# Shaping a minibinder against a bacterial four-helix bundle

A tyrosine sits on one helix of our target, a bacterial four-helix bundle protein, offering a ring to pack against and a hydroxyl to hydrogen-bond with. The rest of the site mixes hydrophobic, polar and charged side chains. What should a 68-residue minibinder bring to such a surface?

The target sequence: MGEEKENIIVDKSYAFALRVIKLYKYLTLEQREFVLAKQLLRSGTSIGANVEEAIAASSKADFVHKLNIAAKEARETSYWLRLLKDSQYIPENAFDSIHEDCLEIRKIISKILITMKSNS

The starting binder: MTAAEKMKEYFKNNPEFEEEFERIAEENGSGFDIDDPQDLGSIIFAAVIMIDQGYSNDEIIEFFRSLQ

Computed backbone of the complex, before any changes:
Amino acid sequence: MGEEKENIIVDKSYAFALRVIKLYKYLTLEQREFVLAKQLLRSGTSIGANVEEAIAASSKADFVHKLNIAAKEARETSYWLRLLKDSQYIPENAFDSIHEDCLEIRKIISKILITMKSNS
Amino acid sequence: MTAAEKMKEYFKNNPEFEEEFERIAEENGSGFDIDDPQDLGSIIFAAVIMIDQGYSNDEIIEFFRSLQ
């Protein structure tokens, strides 16, 4: 069961990173917003980058560490998305869509970490 | 395969892309810090996504150059 959740988080964090890349392009090209957009790009792509490093980890401790980083990056991404919505750079329906994906990723990471704690 | 491993293989087959990508990563204009392992990993991951999605080498270079 752990392998299935790991496959899901890899796929979802990849798809999310692609959405973040596309939102970055919209913000910079259409809205001419560069400061928040760069922060969103960094944190949003870091989620998947850390998930991949967790999957490649050679120890349980390194696996947990990388997933904790991914979780922190997902919380930060949620913050930047809320700022972009509240500052009116993205419409609420676009925010709801991508933010829901971010929240789902946070839930999956949390479930994996809880499972790892139970098995230790 | 990790994104880092995929990119290493891609560079092997695309040396001119490697030169341009490394130049951009070194220029310090992106909002990414190349000396921070987290930021470097994120840059590589984003580039690999764009490769997987069928972006051309020129499109990927232009995207990362626009971060300047």

Every structure here comes from a model, and every effect on binding is predicted by scoring those structures, with nothing measured. Each candidate adds binder mutations to the current lead, the best design so far.

At the outset, binder helix 3 lays F45 and I49 against the target's tyrosine, Y14, and its neighbours. Helix 4 rests F63 and L67 on target Y24 and L41, while helix 1 and a loop add further contacts.

## G31Y+F32Y

What happens when two adjacent loop residues become tyrosine? Predicted binding is weaker. Binder G31 has no regular partner, whereas F32 rests on target L41 and R42. The candidate cannot be placed reliably, so either lost glycine flexibility or an unwelcome hydroxyl could be responsible.

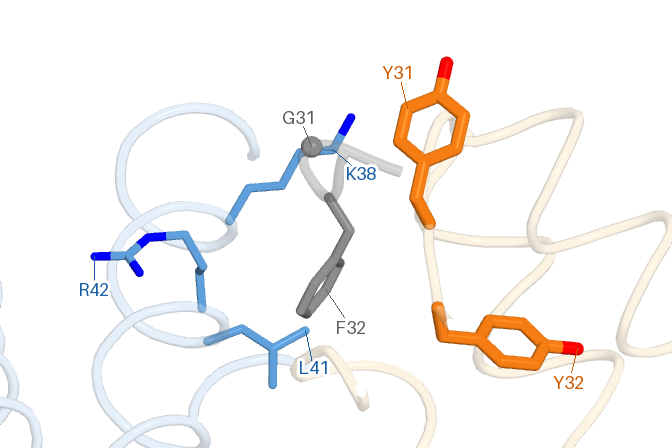
G31Y+F32Y overlaid on the earlier pose, with old side chains gray, new ones orange, and target K38, L41 and R42 blue. Only one of the repeated predictions is pictured each time, with dashes for its possible hydrogen bonds; the text goes by what most predictions agree on, which may be fewer bonds.

## A3G

Does removing a methyl group from helix 1 matter? The modelled interaction gets weaker. Binder A3 hydrogen-bonds to target E52 through its backbone, and with glycine the binding geometry is uncertain. Glycine could make the same bond, but its flexibility may loosen the helix that presents it.

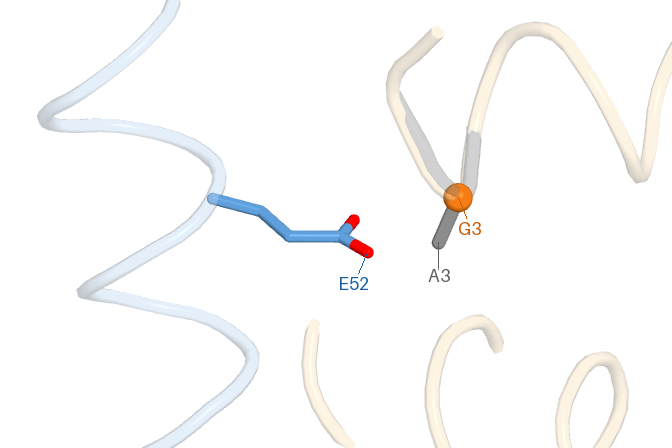
A3G beside target E52.

## Q38N

What if an amide on helix 3 is shortened by one carbon? Predicted affinity rises. Glutamine hydrogen-bonds to target N50, while asparagine reaches target S46 and E73 as well. The shorter arm appears to hold its donor and acceptor where this polar cluster can use them. Q38N becomes the current lead.

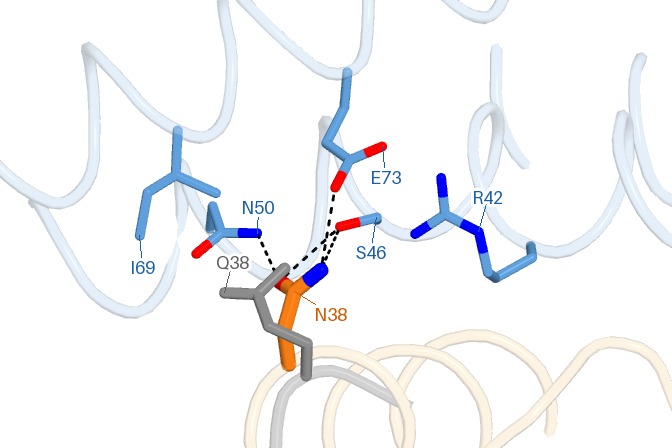
Q38N among target R42, S46, N50, I69 and E73.

## A3M+A46V

How do larger hydrophobic residues fare on helices 1 and 3? Predicted binding is about the same, and neither is kept. Binder M3 leans on target E52 in place of the backbone hydrogen bond, and V46 settles against target I21 and T45, which alanine only grazes. However, binder S42 loses packing on target S46, as does I49 on target A17 and L18, so gains and losses may cancel.

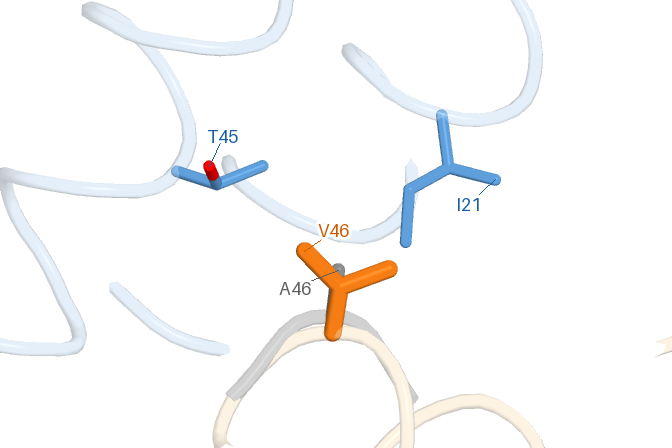
A46V with target I21 and T45.

## F32M

What follows from trading the loop's aromatic ring for methionine? The candidate is inferior by the score. Phenylalanine covers target L41 and R42, but methionine retains only R42. A broad, rigid ring seems better able to span the two.

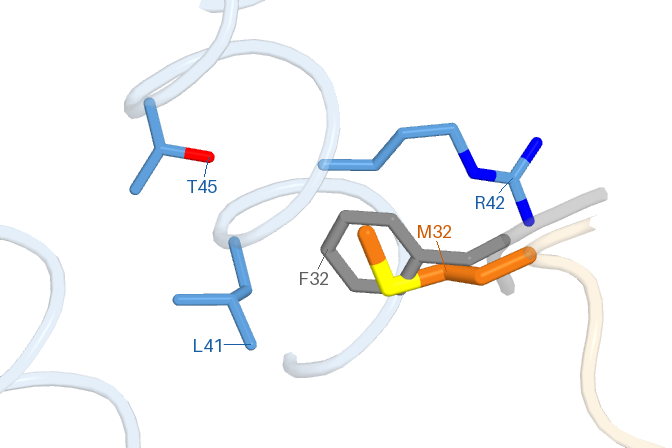
F32M near target L41, R42 and T45.

## F32P

And proline at the same position? Predicted affinity falls. The packing on target L41 and R42 disappears, and nothing lasting replaces it. Proline probably lacks the reach, and it may also redirect the loop. F32 stays.

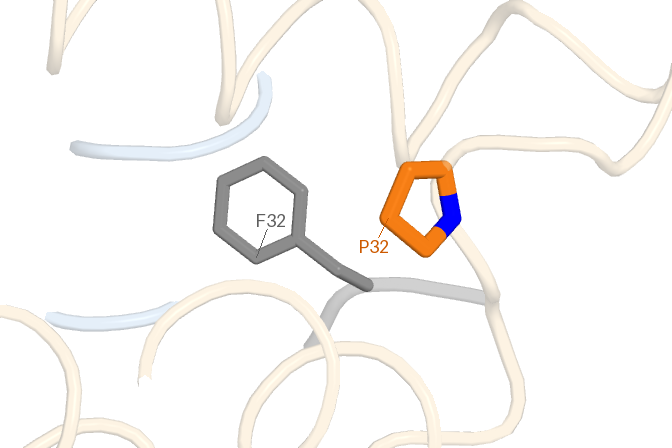
F32P, with the old binder overlaid on the new pose and no target residue close enough to draw.

## A3S

What does a hydroxyl do at the start of helix 1? The modelled interaction gets stronger. Serine preserves alanine's backbone hydrogen bond to target E52 and adds one from its side chain. A small donor suits a carboxylate, which plausibly explains the gain. A3S joins Q38N in the current lead.

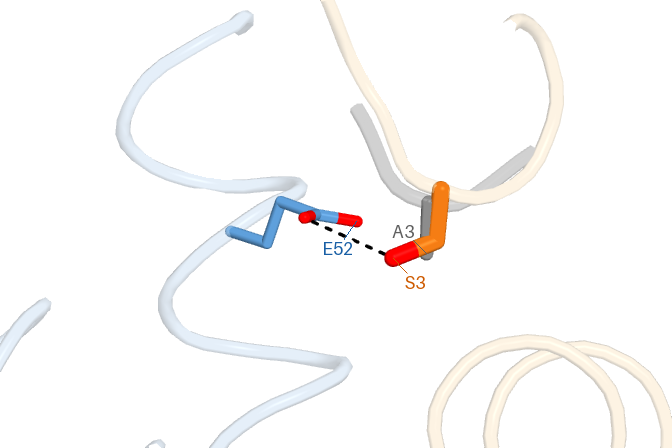
A3S beside target E52.

## S42A

What about taking a hydroxyl away from helix 3? Predicted affinity hardly moves, so the current lead stands. Serine hydrogen-bonds to and rests against target S46, while alanine simply packs against target T45 and S46. Binder N38 also loses its bond to S46. Either these bonds are worth little or the new packing compensates.

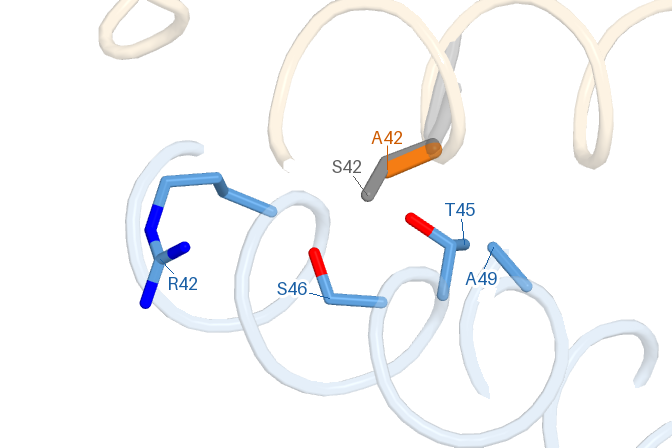
S42A facing target R42, T45, S46 and A49.

## D52E

Does the length of this helix 3 acid matter? The candidate is roughly level by the score and is not adopted. Aspartate and glutamate both hydrogen-bond to target Y14, suggesting that either can deliver a carboxylate to its hydroxyl.

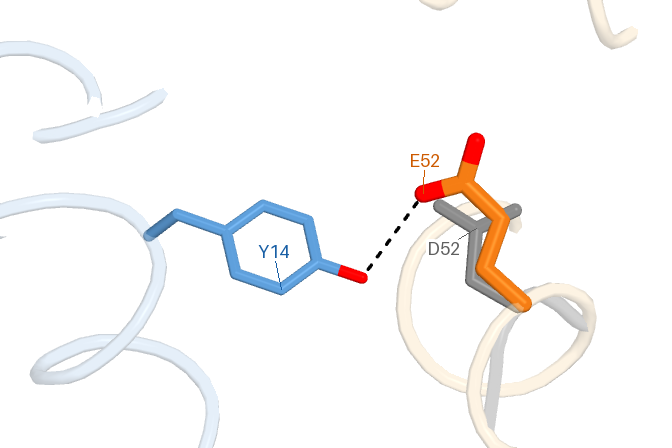
Binder mutation D52E beside target Y14.

## D39Y+L67F

What comes of adding aromatic rings to helices 3 and 4? Predicted binding is much weaker. Binder Y39 still lies against target R42 but cannot form aspartate's salt bridge. F67 keeps leucine's packing on target Y24 and L41, while its backbone bond to target K38 gives way to packing. Elsewhere, binder F32 leaves target L41, and S42 gains a backbone bond to target T45. The lost charge pair is a reasonable suspect, though the mutations are not separated.

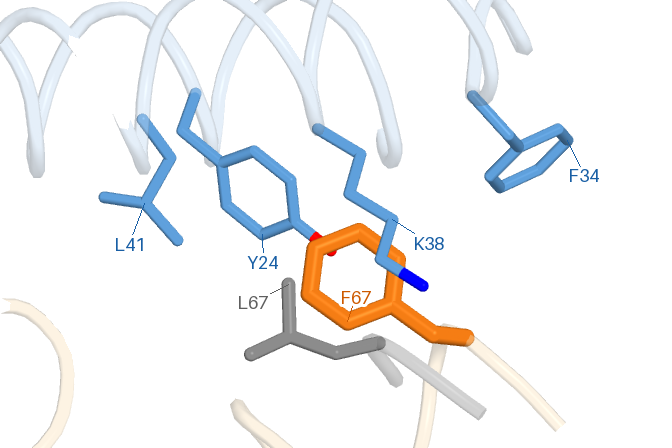
L67F among target Y24, F34, K38 and L41.

## G41A

What if a glycine within helix 3 gains a methyl group? The modelled interaction is essentially unchanged. Glycine skims target A49, and alanine skims target A49 and E53, apparently too lightly to matter. The current lead keeps its glycine.

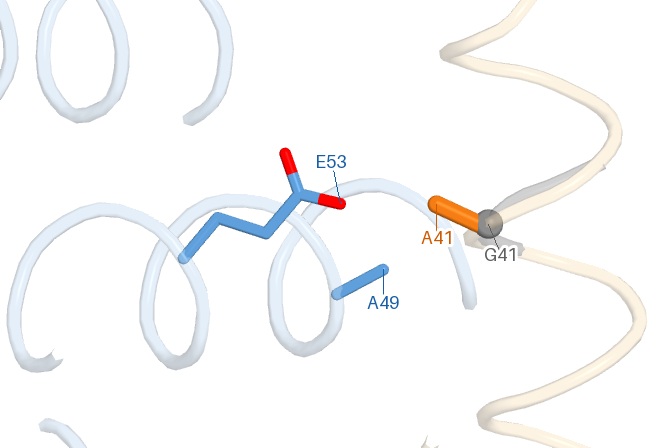
G41A near target A49 and E53.

## D52S+S66A

How do smaller side chains do at these positions on helices 3 and 4? Predicted affinity falls sharply. In the current lead, D52 hydrogen-bonds to target Y14, and S66 bonds to target Y24 through both backbone and side chain. The candidate has no trustworthy bound arrangement. Disturbing the partners of both tyrosines may be costly, but we cannot divide the blame.

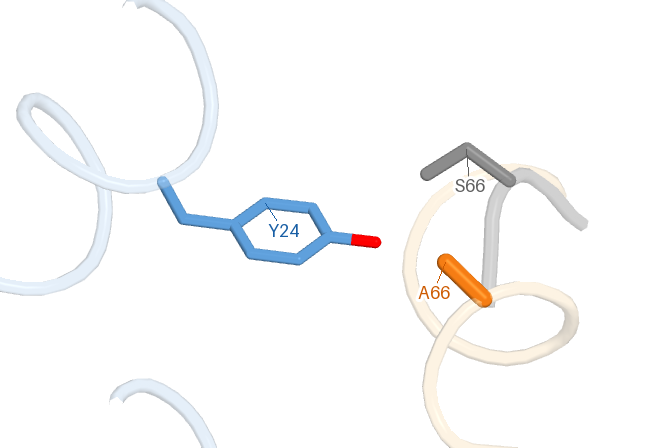
S66A beside target Y24.

## D52V

What if that same aspartate alone becomes valine? The candidate is far inferior by the score. Valine's side chain cannot hydrogen-bond to target Y14, and no convincing complex emerges. Since glutamate is tolerated, this position seems to need an acceptor that reaches the tyrosine, although valine's poorer fit in helices could contribute.

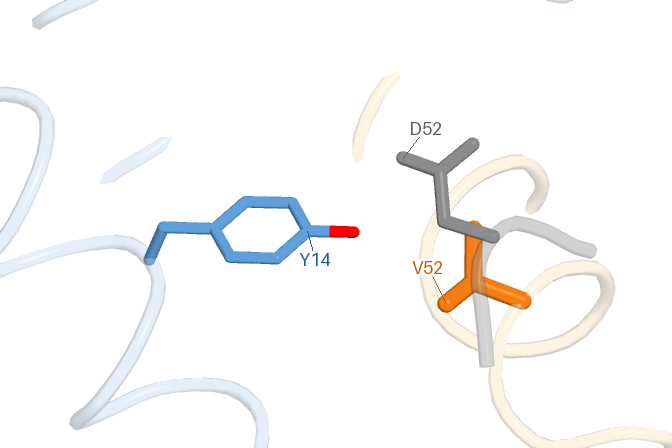
D52V beside target Y14.

## G41A+S42A+I49V+L67M

What do three modest mutations on helix 3 and one on helix 4 add up to? Predicted binding is stronger, and all four enter the current lead. Binder A41 brushes target A49 and E53, and A42 rests on target S46 without serine's hydrogen bond. V49 holds target Y14, L18 and I21 but releases A17. M67 reproduces leucine's packing on target Y24 and L41 and its backbone bond to K38.

Binder Q53 also gains a hydrogen bond to target Y14, perhaps because the helix seats differently. G41A and S42A are each neutral alone, so the gain may come from the other two mutations or from the combination.

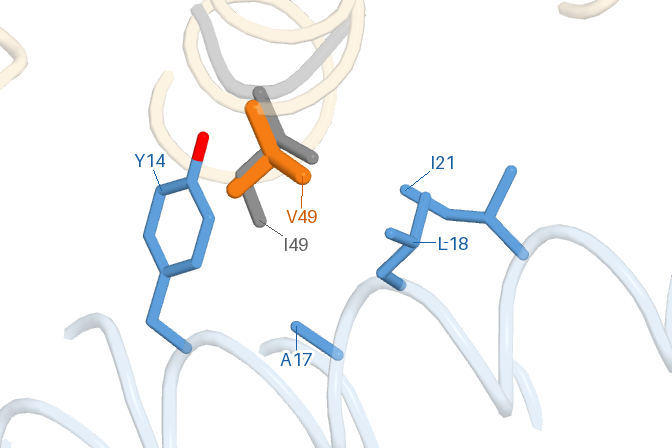
I49V against target Y14, A17, L18 and I21.

## T2S+D39S

What is the effect of serines near the amino terminus and on helix 3? The modelled interaction gets much weaker. Binder T2 only grazes target E52 and A56, and S2 only E52. S39 gives up the salt bridge and most contact with target R42, while binder N38 loses its bond to target S46. Both candidates that remove D39 suffer heavily, which implicates the salt bridge, though each carries a second mutation.

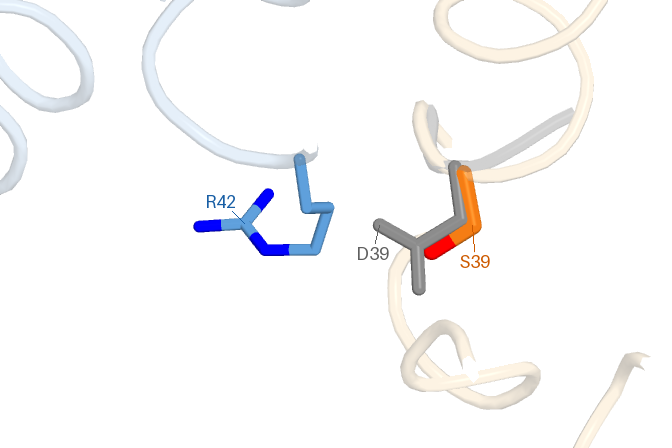
D39S beside target R42.

## E26R+Y55F

What if we reverse a charge on helix 2 and remove a loop hydroxyl? Predicted affinity rises, and both mutations are carried forward. Binder position 26 has no consistent target contact before or after. Y55 lightly touches target K22 and K25, and F55 only K25. Binder D52 gains packing against target Y14, but the contacts offer no clear explanation.

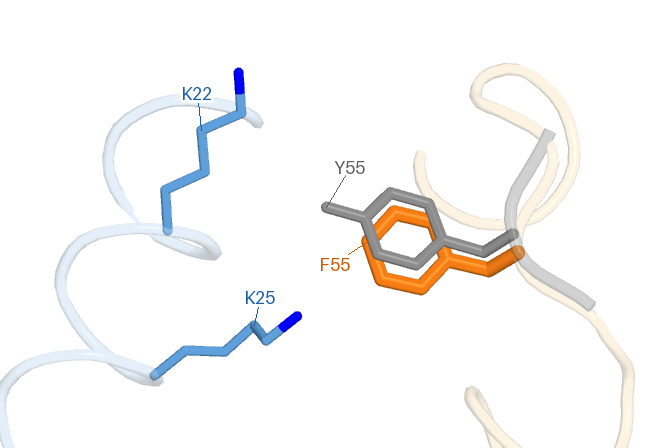
Y55F near target K22 and K25.

## A42I+V49P+F55Y+M67F

How does the binder take isoleucine and proline in helix 3, tyrosine back in the loop and phenylalanine in helix 4? Predicted binding is far weaker. In the current lead, A42 meets target S46, V49 meets target Y14, L18 and I21, F55 skims target K25, and M67 lies on target Y24, K38 and L41. The candidate's placement is too uncertain to read. Proline may break the main binding helix, and added bulk may crowd the interface.

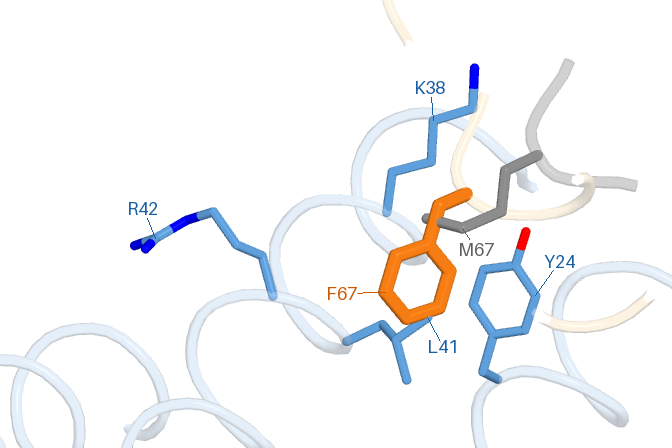
M67F overlaid on the earlier pose, with target Y24, K38, L41 and R42.

## S3A+I34L+F45Q+M67L

What about two reversions, a leucine in the loop and a glutamine on helix 3? Predicted affinity falls steeply, and no dependable pose is found. S3A removes a hydroxyl bonded to target E52, binder I34 has no steady partner, and M67L restores a residue that earlier fits against target Y24 and L41. Binder F45 spans target Y14, A17, G48, A49 and E52. A polar amide probably covers that largely nonpolar patch poorly, although F45Q is not tested alone.

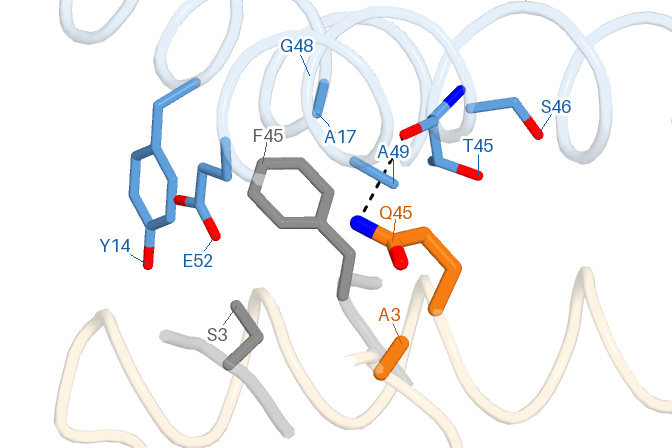
F45Q and S3A with target Y14, A17, T45, S46, G48, A49 and E52.

## Q53E

What happens when a helix 3 amide becomes an acid of similar shape? The modelled interaction gets weaker. Like glutamine, the glutamate hydrogen-bonds to target Y14 and rests on L18, but neighbouring binder D52 loses both its bond and its packing with Y14. Adjacent negative charges may repel each other, so a mutation can keep its own contacts while costing a neighbour's.

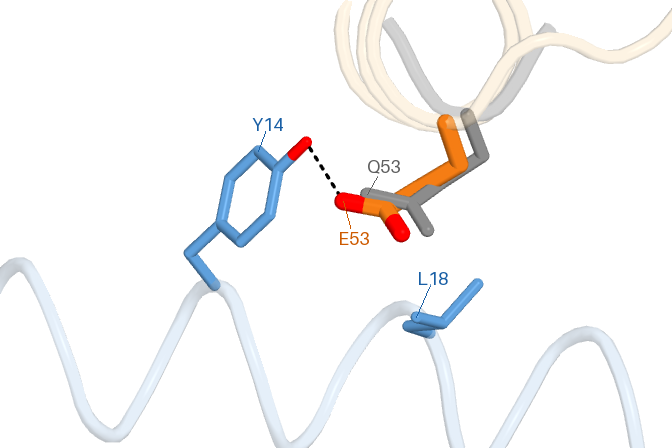
Binder mutation Q53E with target Y14 and L18.

## What the target asks of a binder

The best design carries A3S+E26R+Q38N+G41A+S42A+I49V+Y55F+L67M. It is far superior to the start by the score, and its interface is modelled with confidence.

Its sequence: MTSAEKMKEYFKNNPEFEEEFERIARENGSGFDIDDPNDLAAIIFAAVVMIDQGFSNDEIIEFFRSMQ

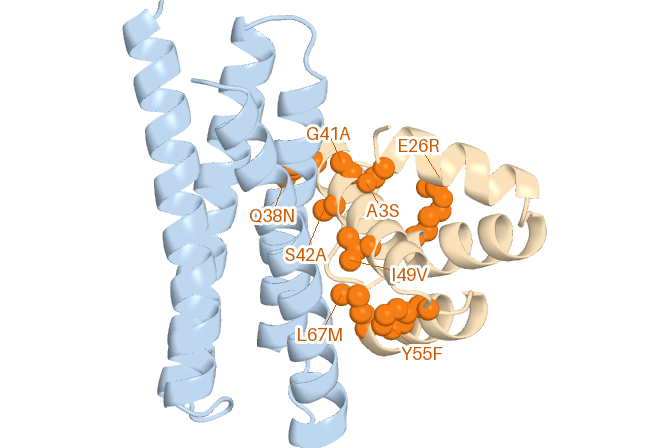
The whole final complex, with the target pale blue, the binder pale orange and side chains that differ from the start as orange spheres.

The predictions favor a hydrophobic face on helix 3, with the ring of F45 over target A17, G48 and A49, V49 against target Y14, L18 and I21, and M50 on I21. Small residues suit binder positions 41 and 42. Target Y14 is best served by an acid at binder position 52 next to a neutral amide at 53.

Around that face, they favor a short amide at binder position 38 for target S46, N50 and E73, and a small hydroxyl at position 3 for target E52. Target R42 pairs with binder D39 and, together with L41, supports the ring of binder F32. On helix 4, hydrophobic F63 and M67 cover target Y24 and L41.

The predictions argue against glycine at binder position 3, replacing F32, valine at 52 and a second acid at 53. Less certainly, because the evidence comes from combined mutations, they also discourage removing the charge of D39, making F45 polar or putting proline inside helix 3.